User: What surface of the target does this minibinder cover? The target is an FAD/NAD oxidoreductase from Clostridium, possibly one domain of it.

Target: MSYKIFGKKKLMDEVYLIDIEAPDIVKTAKIGLFIIVKNNNEDNDISLEIIDYNKERKIITVVLQRIKDNIKKLELLKEGDFIFDIMGPFRVPYVKY

Starting binder: SMTEEQILTRLSNLFIAIVYQLFKKGGSMTKEEKEAYKEAIKLHKKTAKKLENNDYNEEKLKKLLKEVKKFYKKYPDVEQMNALRKFIEDVEKQ

Here is the predicted structure of the unmutated complex.
Amino acid sequence: MSYKIFGKKKLMDEVYLIDIEAPDIVKTAKIGLFIIVKNNNEDNDISLEIIDYNKERKIITVVLQRIKDNIKKLELLKEGDFIFDIMGPFRVPYVKY
Amino acid sequence: SMTEEQILTRLSNLFIAIVYQLFKKGGSMTKEEKEAYKEAIKLHKKTAKKLENNDYNEEKLKKLLKEVKKFYKKYPDVEQMNALRKFIEDVEKQ
Repeated sequence: MSYKIFGKKKLMDEVYLIDIEAPDIVKTAKIGLFIIVKNNNEDNDISLEIIDYNKERKIITVVLQRIKDNIKKLELLKEGDFIFDIMGPFRVPYVKY
Repeated sequence: SMTEEQILTRLSNLFIAIVYQLFKKGGSMTKEEKEAYKEAIKLHKKTAKKLENNDYNEEKLKKLLKEVKKFYKKYPDVEQMNALRKFIEDVEKQ
């Protein structure tokens, strides 16, 4: 859809950064706000924190931590993949671990 | 007010943010910043382990918060600590 993965890199053990093209979200992004990554149903929604953004490139950078089982589907994503839908940004995490 | 789990989750993310912001400086890091970078990685690992193992209660959290406070006070000139400092101050007020 409109949310393409531009990059994925390992920051440290069990912590990955995902760069996502998100023209709508980047407009109001601030470091420390959250997004919800949606799949085909809301029971699998995952809340990720925005750690950086670039308004010129229309990219947000979010944190993915491997210590949570709910990120298994996101761990398989790679550069060039698309995320079904993203909502945000939000001030509080919508999280079920 | 925040639960212990919520506080640990926020701490984990704050340490990641510190590591990331210092990582972006790369070779521009001062000696102090390099030390803070390494210590933030260690504190993140400790915090993440506590979350993974459900190894927290009020007393253990209080002990960790003291350790975190010592951490950012050791590095008063590392601006990447500002959000962590504010968060700890807010937690101590609740």

Reply: The binder's first two helices cover a patch of strands and neighboring loops. There the target presents nonpolar L11, M12, V15, L17, I51 and V63, along with polar E49, D52 and Q65. All structures and effects on binding here are computed, and none is measured.

User: What does S12Y+K24R do? In helix 1, binder S12 hydrogen-bonds to target Q65, and K24 forms a salt bridge with target D52.

Reply: This variant ranks lower than the start, which remains the reference, meaning the best design so far. R24 keeps the salt bridge, while Y12 lies against target Q65 and I67, and binder H44 loses its hydrogen bond to Q65. The bulky ring may crowd that area, but neither substitution is tested alone.

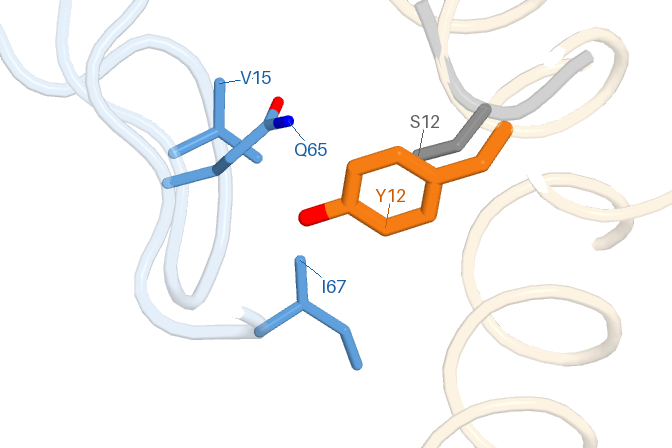
S12Y near target V15, Q65 and I67, with the old side chain gray, the new one orange and target residues blue. Only one of the repeated predictions is pictured each time, with dashes for its possible hydrogen bonds; the discussion ignores those that don't recur across predictions.

User: And A17R? Binder A17, in helix 1, only grazes target I51.

Reply: It is expected to enhance affinity and becomes the reference. R17 rests against target I31 and I51 and forms a salt bridge with E49. Arginine probably suits this spot because its long stem covers nonpolar surface while its charged tip reaches the acid.

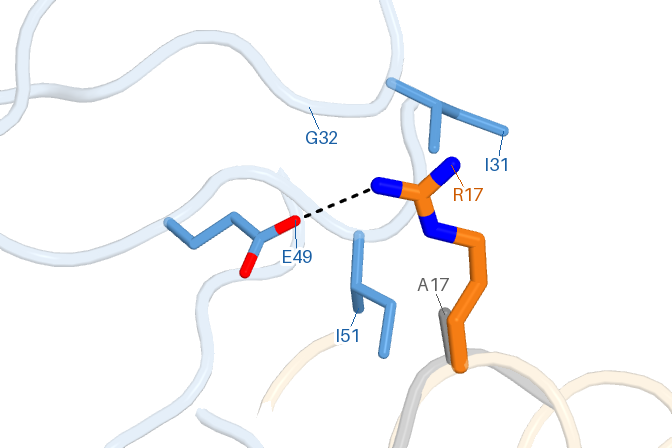
A17R with target I31, G32, E49 and I51.

User: What about L51K, where the binder's helix 2 leucine sits against target I67?

Reply: Predicted affinity is about the same, so the reference stays. K51 makes little contact with I67, suggesting that this packing contributes little.

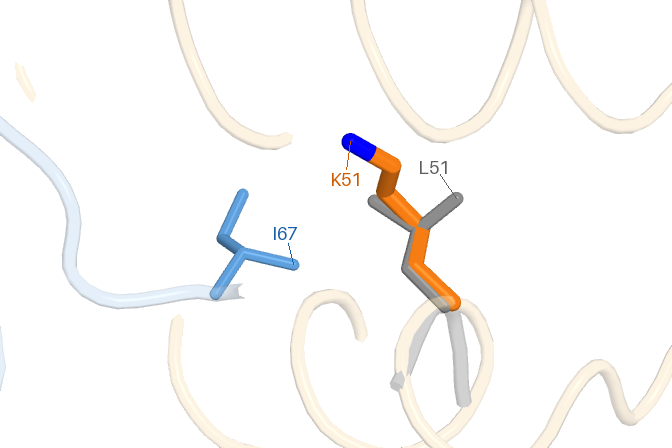
L51K beside target I67.

User: Neighboring binder E52 just brushes target I67. How does E52L fare?

Reply: It ranks about level and is not kept. L52 does settle against I67, but extra nonpolar contact there appears to earn little.

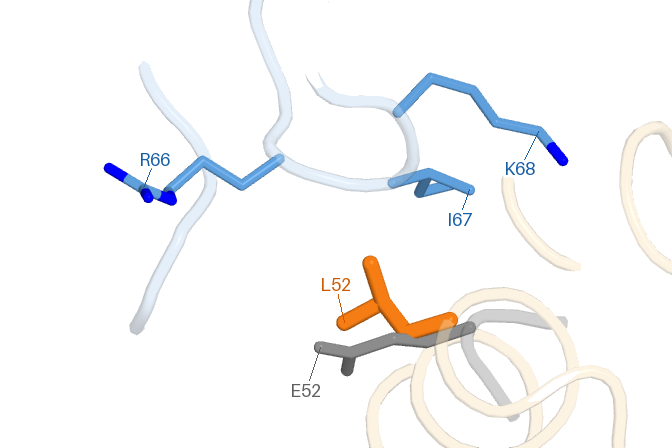
E52L with target R66, I67 and K68.

User: Binder K45, in helix 2, lies against target D13 in a salt bridge. What happens with K45D?

Reply: Expected affinity hardly changes, and K45 stays. D45 has no lasting target contact. The salt bridge seems dispensable, perhaps because water competes well for both charges.

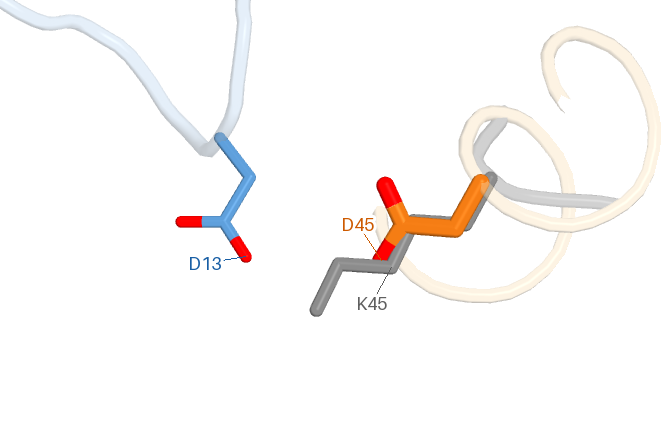
K45D beside target D13.

User: What about Y20K? Binder Y20, in helix 1, contacts target L17, I51 and D52 and hydrogen-bonds to D52.

Reply: The variant is predicted to bind far more weakly and is dropped. It cannot be placed reliably on the target, so its contacts are unknown. Lysine could in principle pair with D52, but probably cannot replace the ring's broad packing.

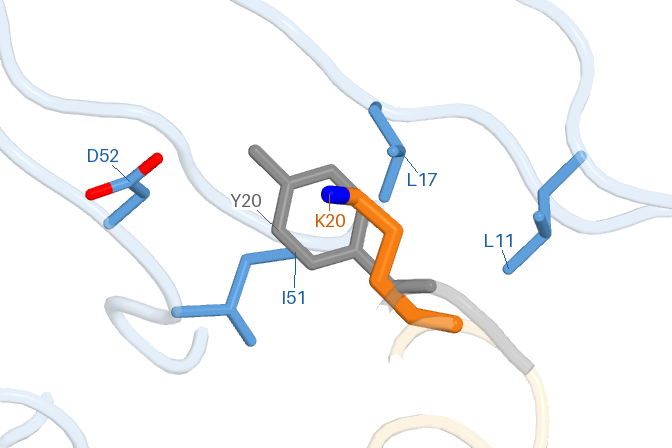
Y20K with target L11, L17, I51 and D52.

User: And H44M+N54E? Binder H44, in helix 2, touches target M12 and hydrogen-bonds to Q65, while the binder's loop residue N54 skims target K68.

Reply: This pair ranks far lower, leaving the reference unchanged. M44 still meets M12 and E54 still skims K68, but the binder shifts. Its I16 loses target M12, and its V19 loses target L11 and M12. That disrupted nonpolar packing may explain the drop, though neither substitution can be blamed alone.

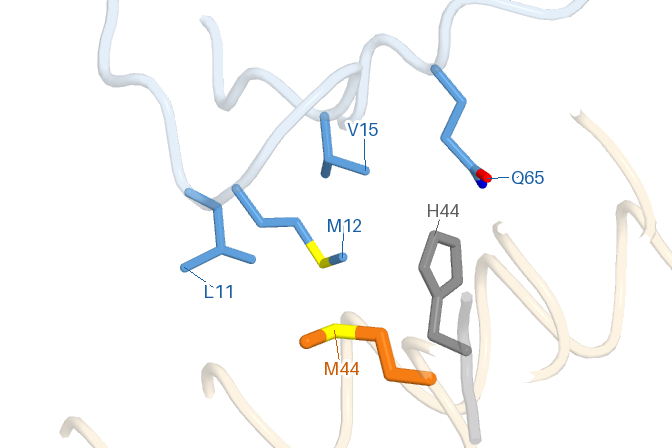
H44M with target L11, M12, V15 and Q65.

User: Binder I41, in helix 2, also leans on target M12. What does I41W do?

Reply: It is expected to reduce affinity, so I41 stays. W41 still reaches M12, but binder I16 loses that contact, and the links from binder H44 to target Q65 and binder K45 to target D13 disappear. The large indole may displace its neighbors.

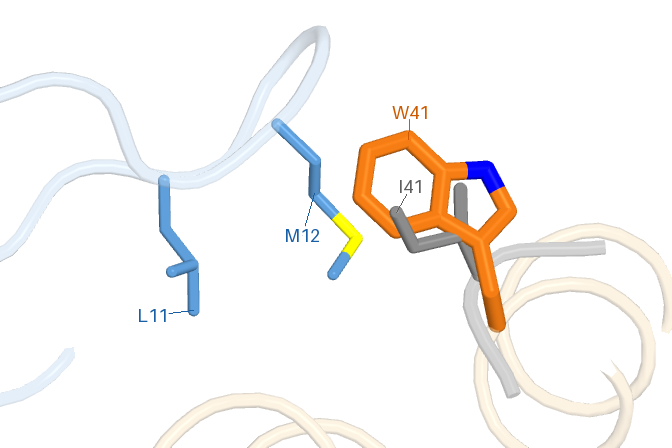
I41W beside target L11 and M12.

User: How about R10Q+F23E in helix 1? In the reference, binder R10 has no stable target contact, and F23 rests on target L11.

Reply: The variant is predicted to bind more tightly, and both substitutions join A17R in the reference. Q10 has no stable partner either, E23 lightly touches target K9 and L11, and binder A48 gains contact with target I67. An acid near K9 may help, as may removing a positive charge near binder R17, but the contacts do not settle the cause.

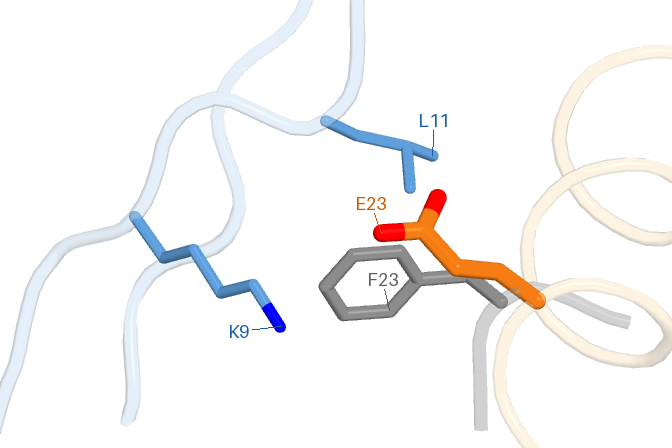
F23E beside target K9 and L11.

User: What does S12E+K24M do? Binder S12 still hydrogen-bonds to target Q65, and K24 pairs with target D52.

Reply: The ranking barely moves, and the pair is not kept. E12 lies against Q65, while M24 has no regular target contact. Binder E23 gains packing with target L11, but binder H44, K45 and A48 lose links to target Q65, D13 and I67, respectively. Neither original polar contact looks essential, although opposing effects could cancel.

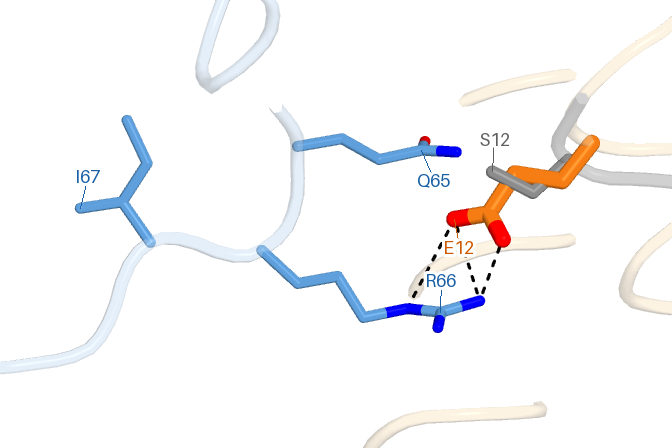
S12E with target Q65, R66 and I67.

User: Binder V19, in helix 1, nestles against target L11 and M12. What about V19F?

Reply: Much weaker binding is predicted, so V19 stays. F19 keeps M12 but loses L11, binder I16 and H44 both lose M12, and binder K45 loses its salt bridge. In this particular background, the ring seems to disturb the fit around M12.

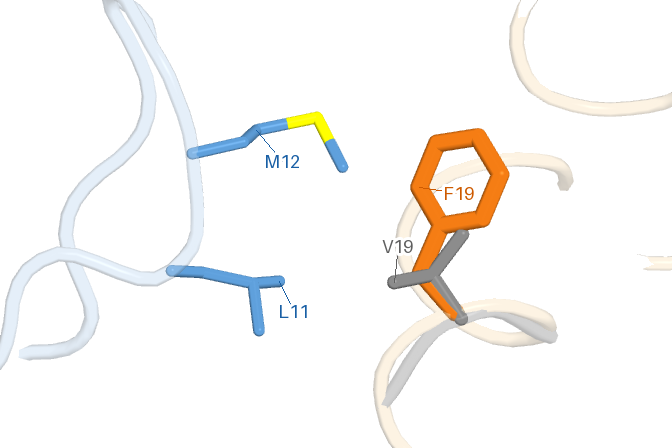
V19F beside target L11 and M12.

User: And Y20M, replacing the binder tyrosine that covers target L17 and I51 and hydrogen-bonds to D52?

Reply: It ranks far lower and is set aside. M20 contacts target L11, L17 and I51, but not D52. Binder R17 loses target I51, although binder N13 gains a hydrogen bond to target E49. Together with Y20K, this suggests that a flexible chain cannot replace tyrosine's combination of ring and hydroxyl.

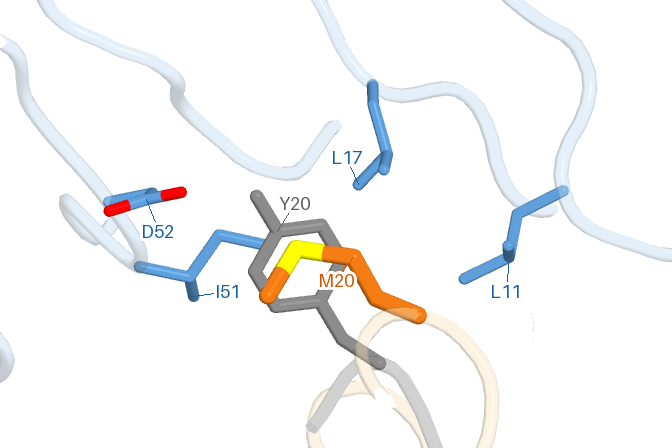
Y20M with target L11, L17, I51 and D52.

User: What does H44F do, given binder H44's contact with target M12 and hydrogen bond to Q65?

Reply: Predicted affinity is essentially unchanged, and H44 stays. F44 meets target M12 and V15, while binder K45 loses its salt bridge and binder A48 and L51 lose target I67. The hydrogen bond appears replaceable. A ring may matter more, though the methionine comparison is clouded by N54E.

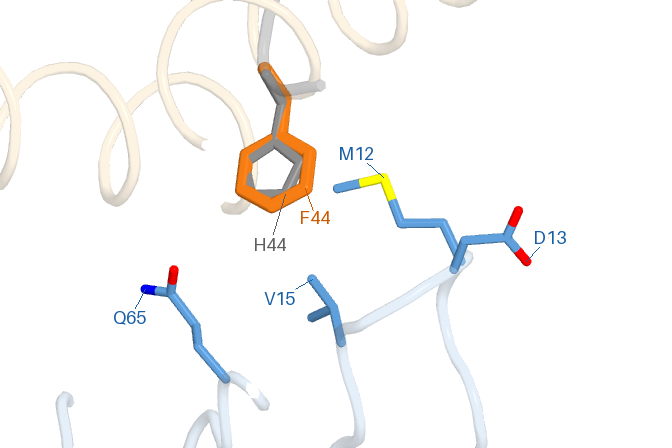
H44F with target M12, D13, V15 and Q65.

User: Binder T9, in helix 1, has no persistent target contact. What about T9N?

Reply: It ranks alongside the reference and is not adopted. N9 only grazes target K68, probably too lightly to matter.

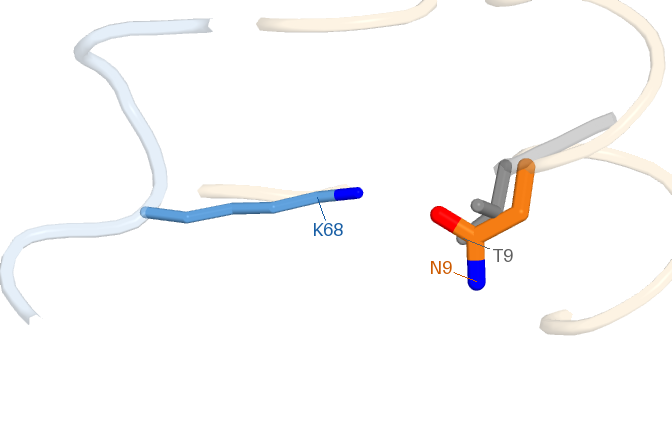
T9N near target K68.

User: And N13L? Binder N13, in helix 1, lies against target E49 and hydrogen-bonds to Q65.

Reply: This substitution is expected to enhance affinity and enters the reference. L13 gives up the hydrogen bond and contacts target F34 and E49. Binder E52 gains a hydrogen bond to the backbone of target K68, binder N54 also bonds to K68, and binder K45 loses its salt bridge. Covering aromatic F34 with leucine plausibly outweighs the losses, and the new bonds may contribute.

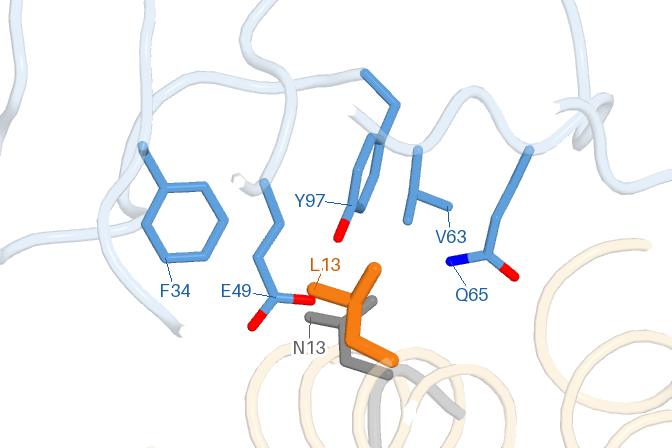
N13L with target F34, E49, V63, Q65 and Y97.

User: What happens with T9I+V19F? Binder T9 still lacks a regular partner, and V19 touches target L11 and M12.

Reply: Expected affinity is about the same, so neither is kept. I9 makes no lasting contact, and F19 holds both L11 and M12. Binder E52 gains packing with target K68, while binder I16 loses target M12 and Q65, and binder I41 loses M12. The earlier V19F penalty seems to depend on context, but both I9 and L13 differ here, so either could account for the tolerance.

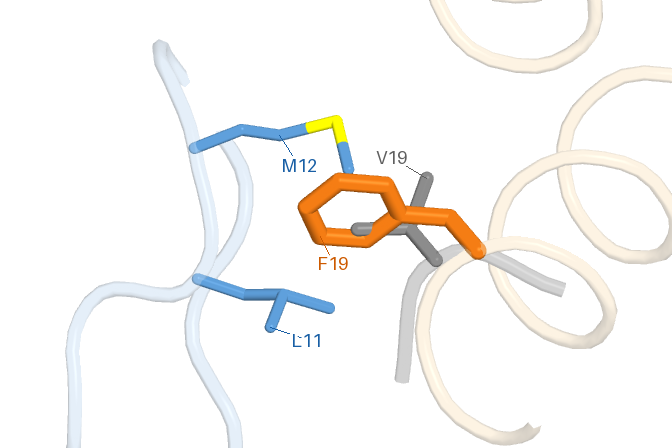
V19F with target L11 and M12.

User: Binder E52 now hydrogen-bonds to the backbone of target K68. How does E52K fare?

Reply: No real change in affinity is predicted, and E52 stays. K52 forms a salt bridge with target E14, hydrogen-bonds to the backbone of R66 and touches I67. This position seems able to exchange partners with little net effect.

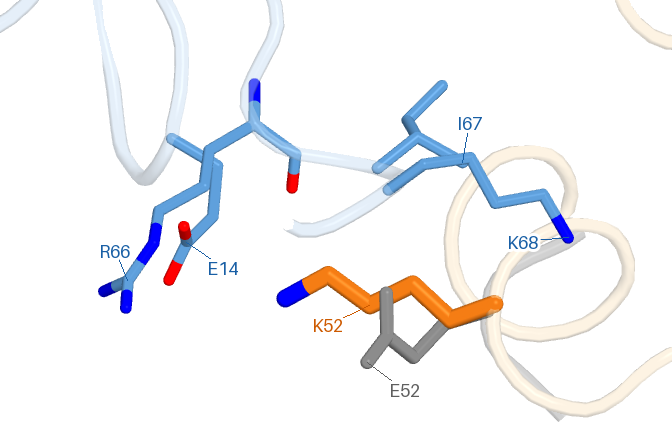
E52K with target E14, R66, I67 and K68.

User: What about V19I, at the binder valine against target L11 and M12?

Reply: It ranks about equal, so the reference stands. I19 keeps both contacts, while binder I41 loses M12. A slightly larger branched side chain apparently fits without adding anything.

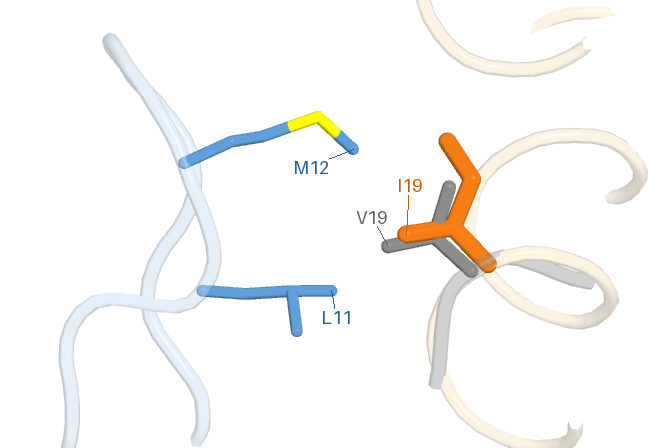
V19I beside target L11 and M12.

User: Which design ranks highest overall?

Reply: The one carrying R10Q+N13L+A17R+F23E is predicted to bind far more tightly than the start, with a confidently modelled interface.

Its sequence: SMTEEQILTQLSLLFIRIVYQLEKKGGSMTKEEKEAYKEAIKLHKKTAKKLENNDYNEEKLKKLLKEVKKFYKKYPDVEQMNALRKFIEDVEKQ

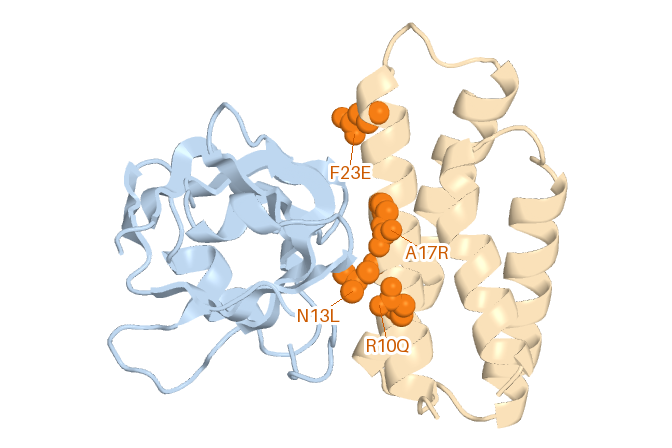
The whole final complex, with the target pale blue, the binder pale orange and side chains that differ from the start as orange spheres.

User: What does this target want from a binder?

Reply: The predictions favor a first helix that covers the nonpolar strand surface and reaches the charges beside it. At binder position 20 they favor tyrosine, spanning target L17, I51 and D52. Position 17 suits arginine, against target I31, I51 and E49, and position 13 suits leucine, against target F34. Binder E23 pairs with target K9 in the final model, though its benefit is seen only together with Q10.

Around target M12, they favor keeping binder I16, which is never varied, with valine or isoleucine at 19, isoleucine at 41, and histidine or phenylalanine at 44. Binder positions 9, 45, 51 and 52 tolerate the substitutions tried, so an added contact or lost salt bridge there need not alter predicted affinity.

They disfavor lysine or methionine at 20, tryptophan at 41, and the pairs S12Y+K24R and H44M+N54E. Phenylalanine at 19 is costly in one background and brings no gain in another, so added bulk around target M12 calls for caution.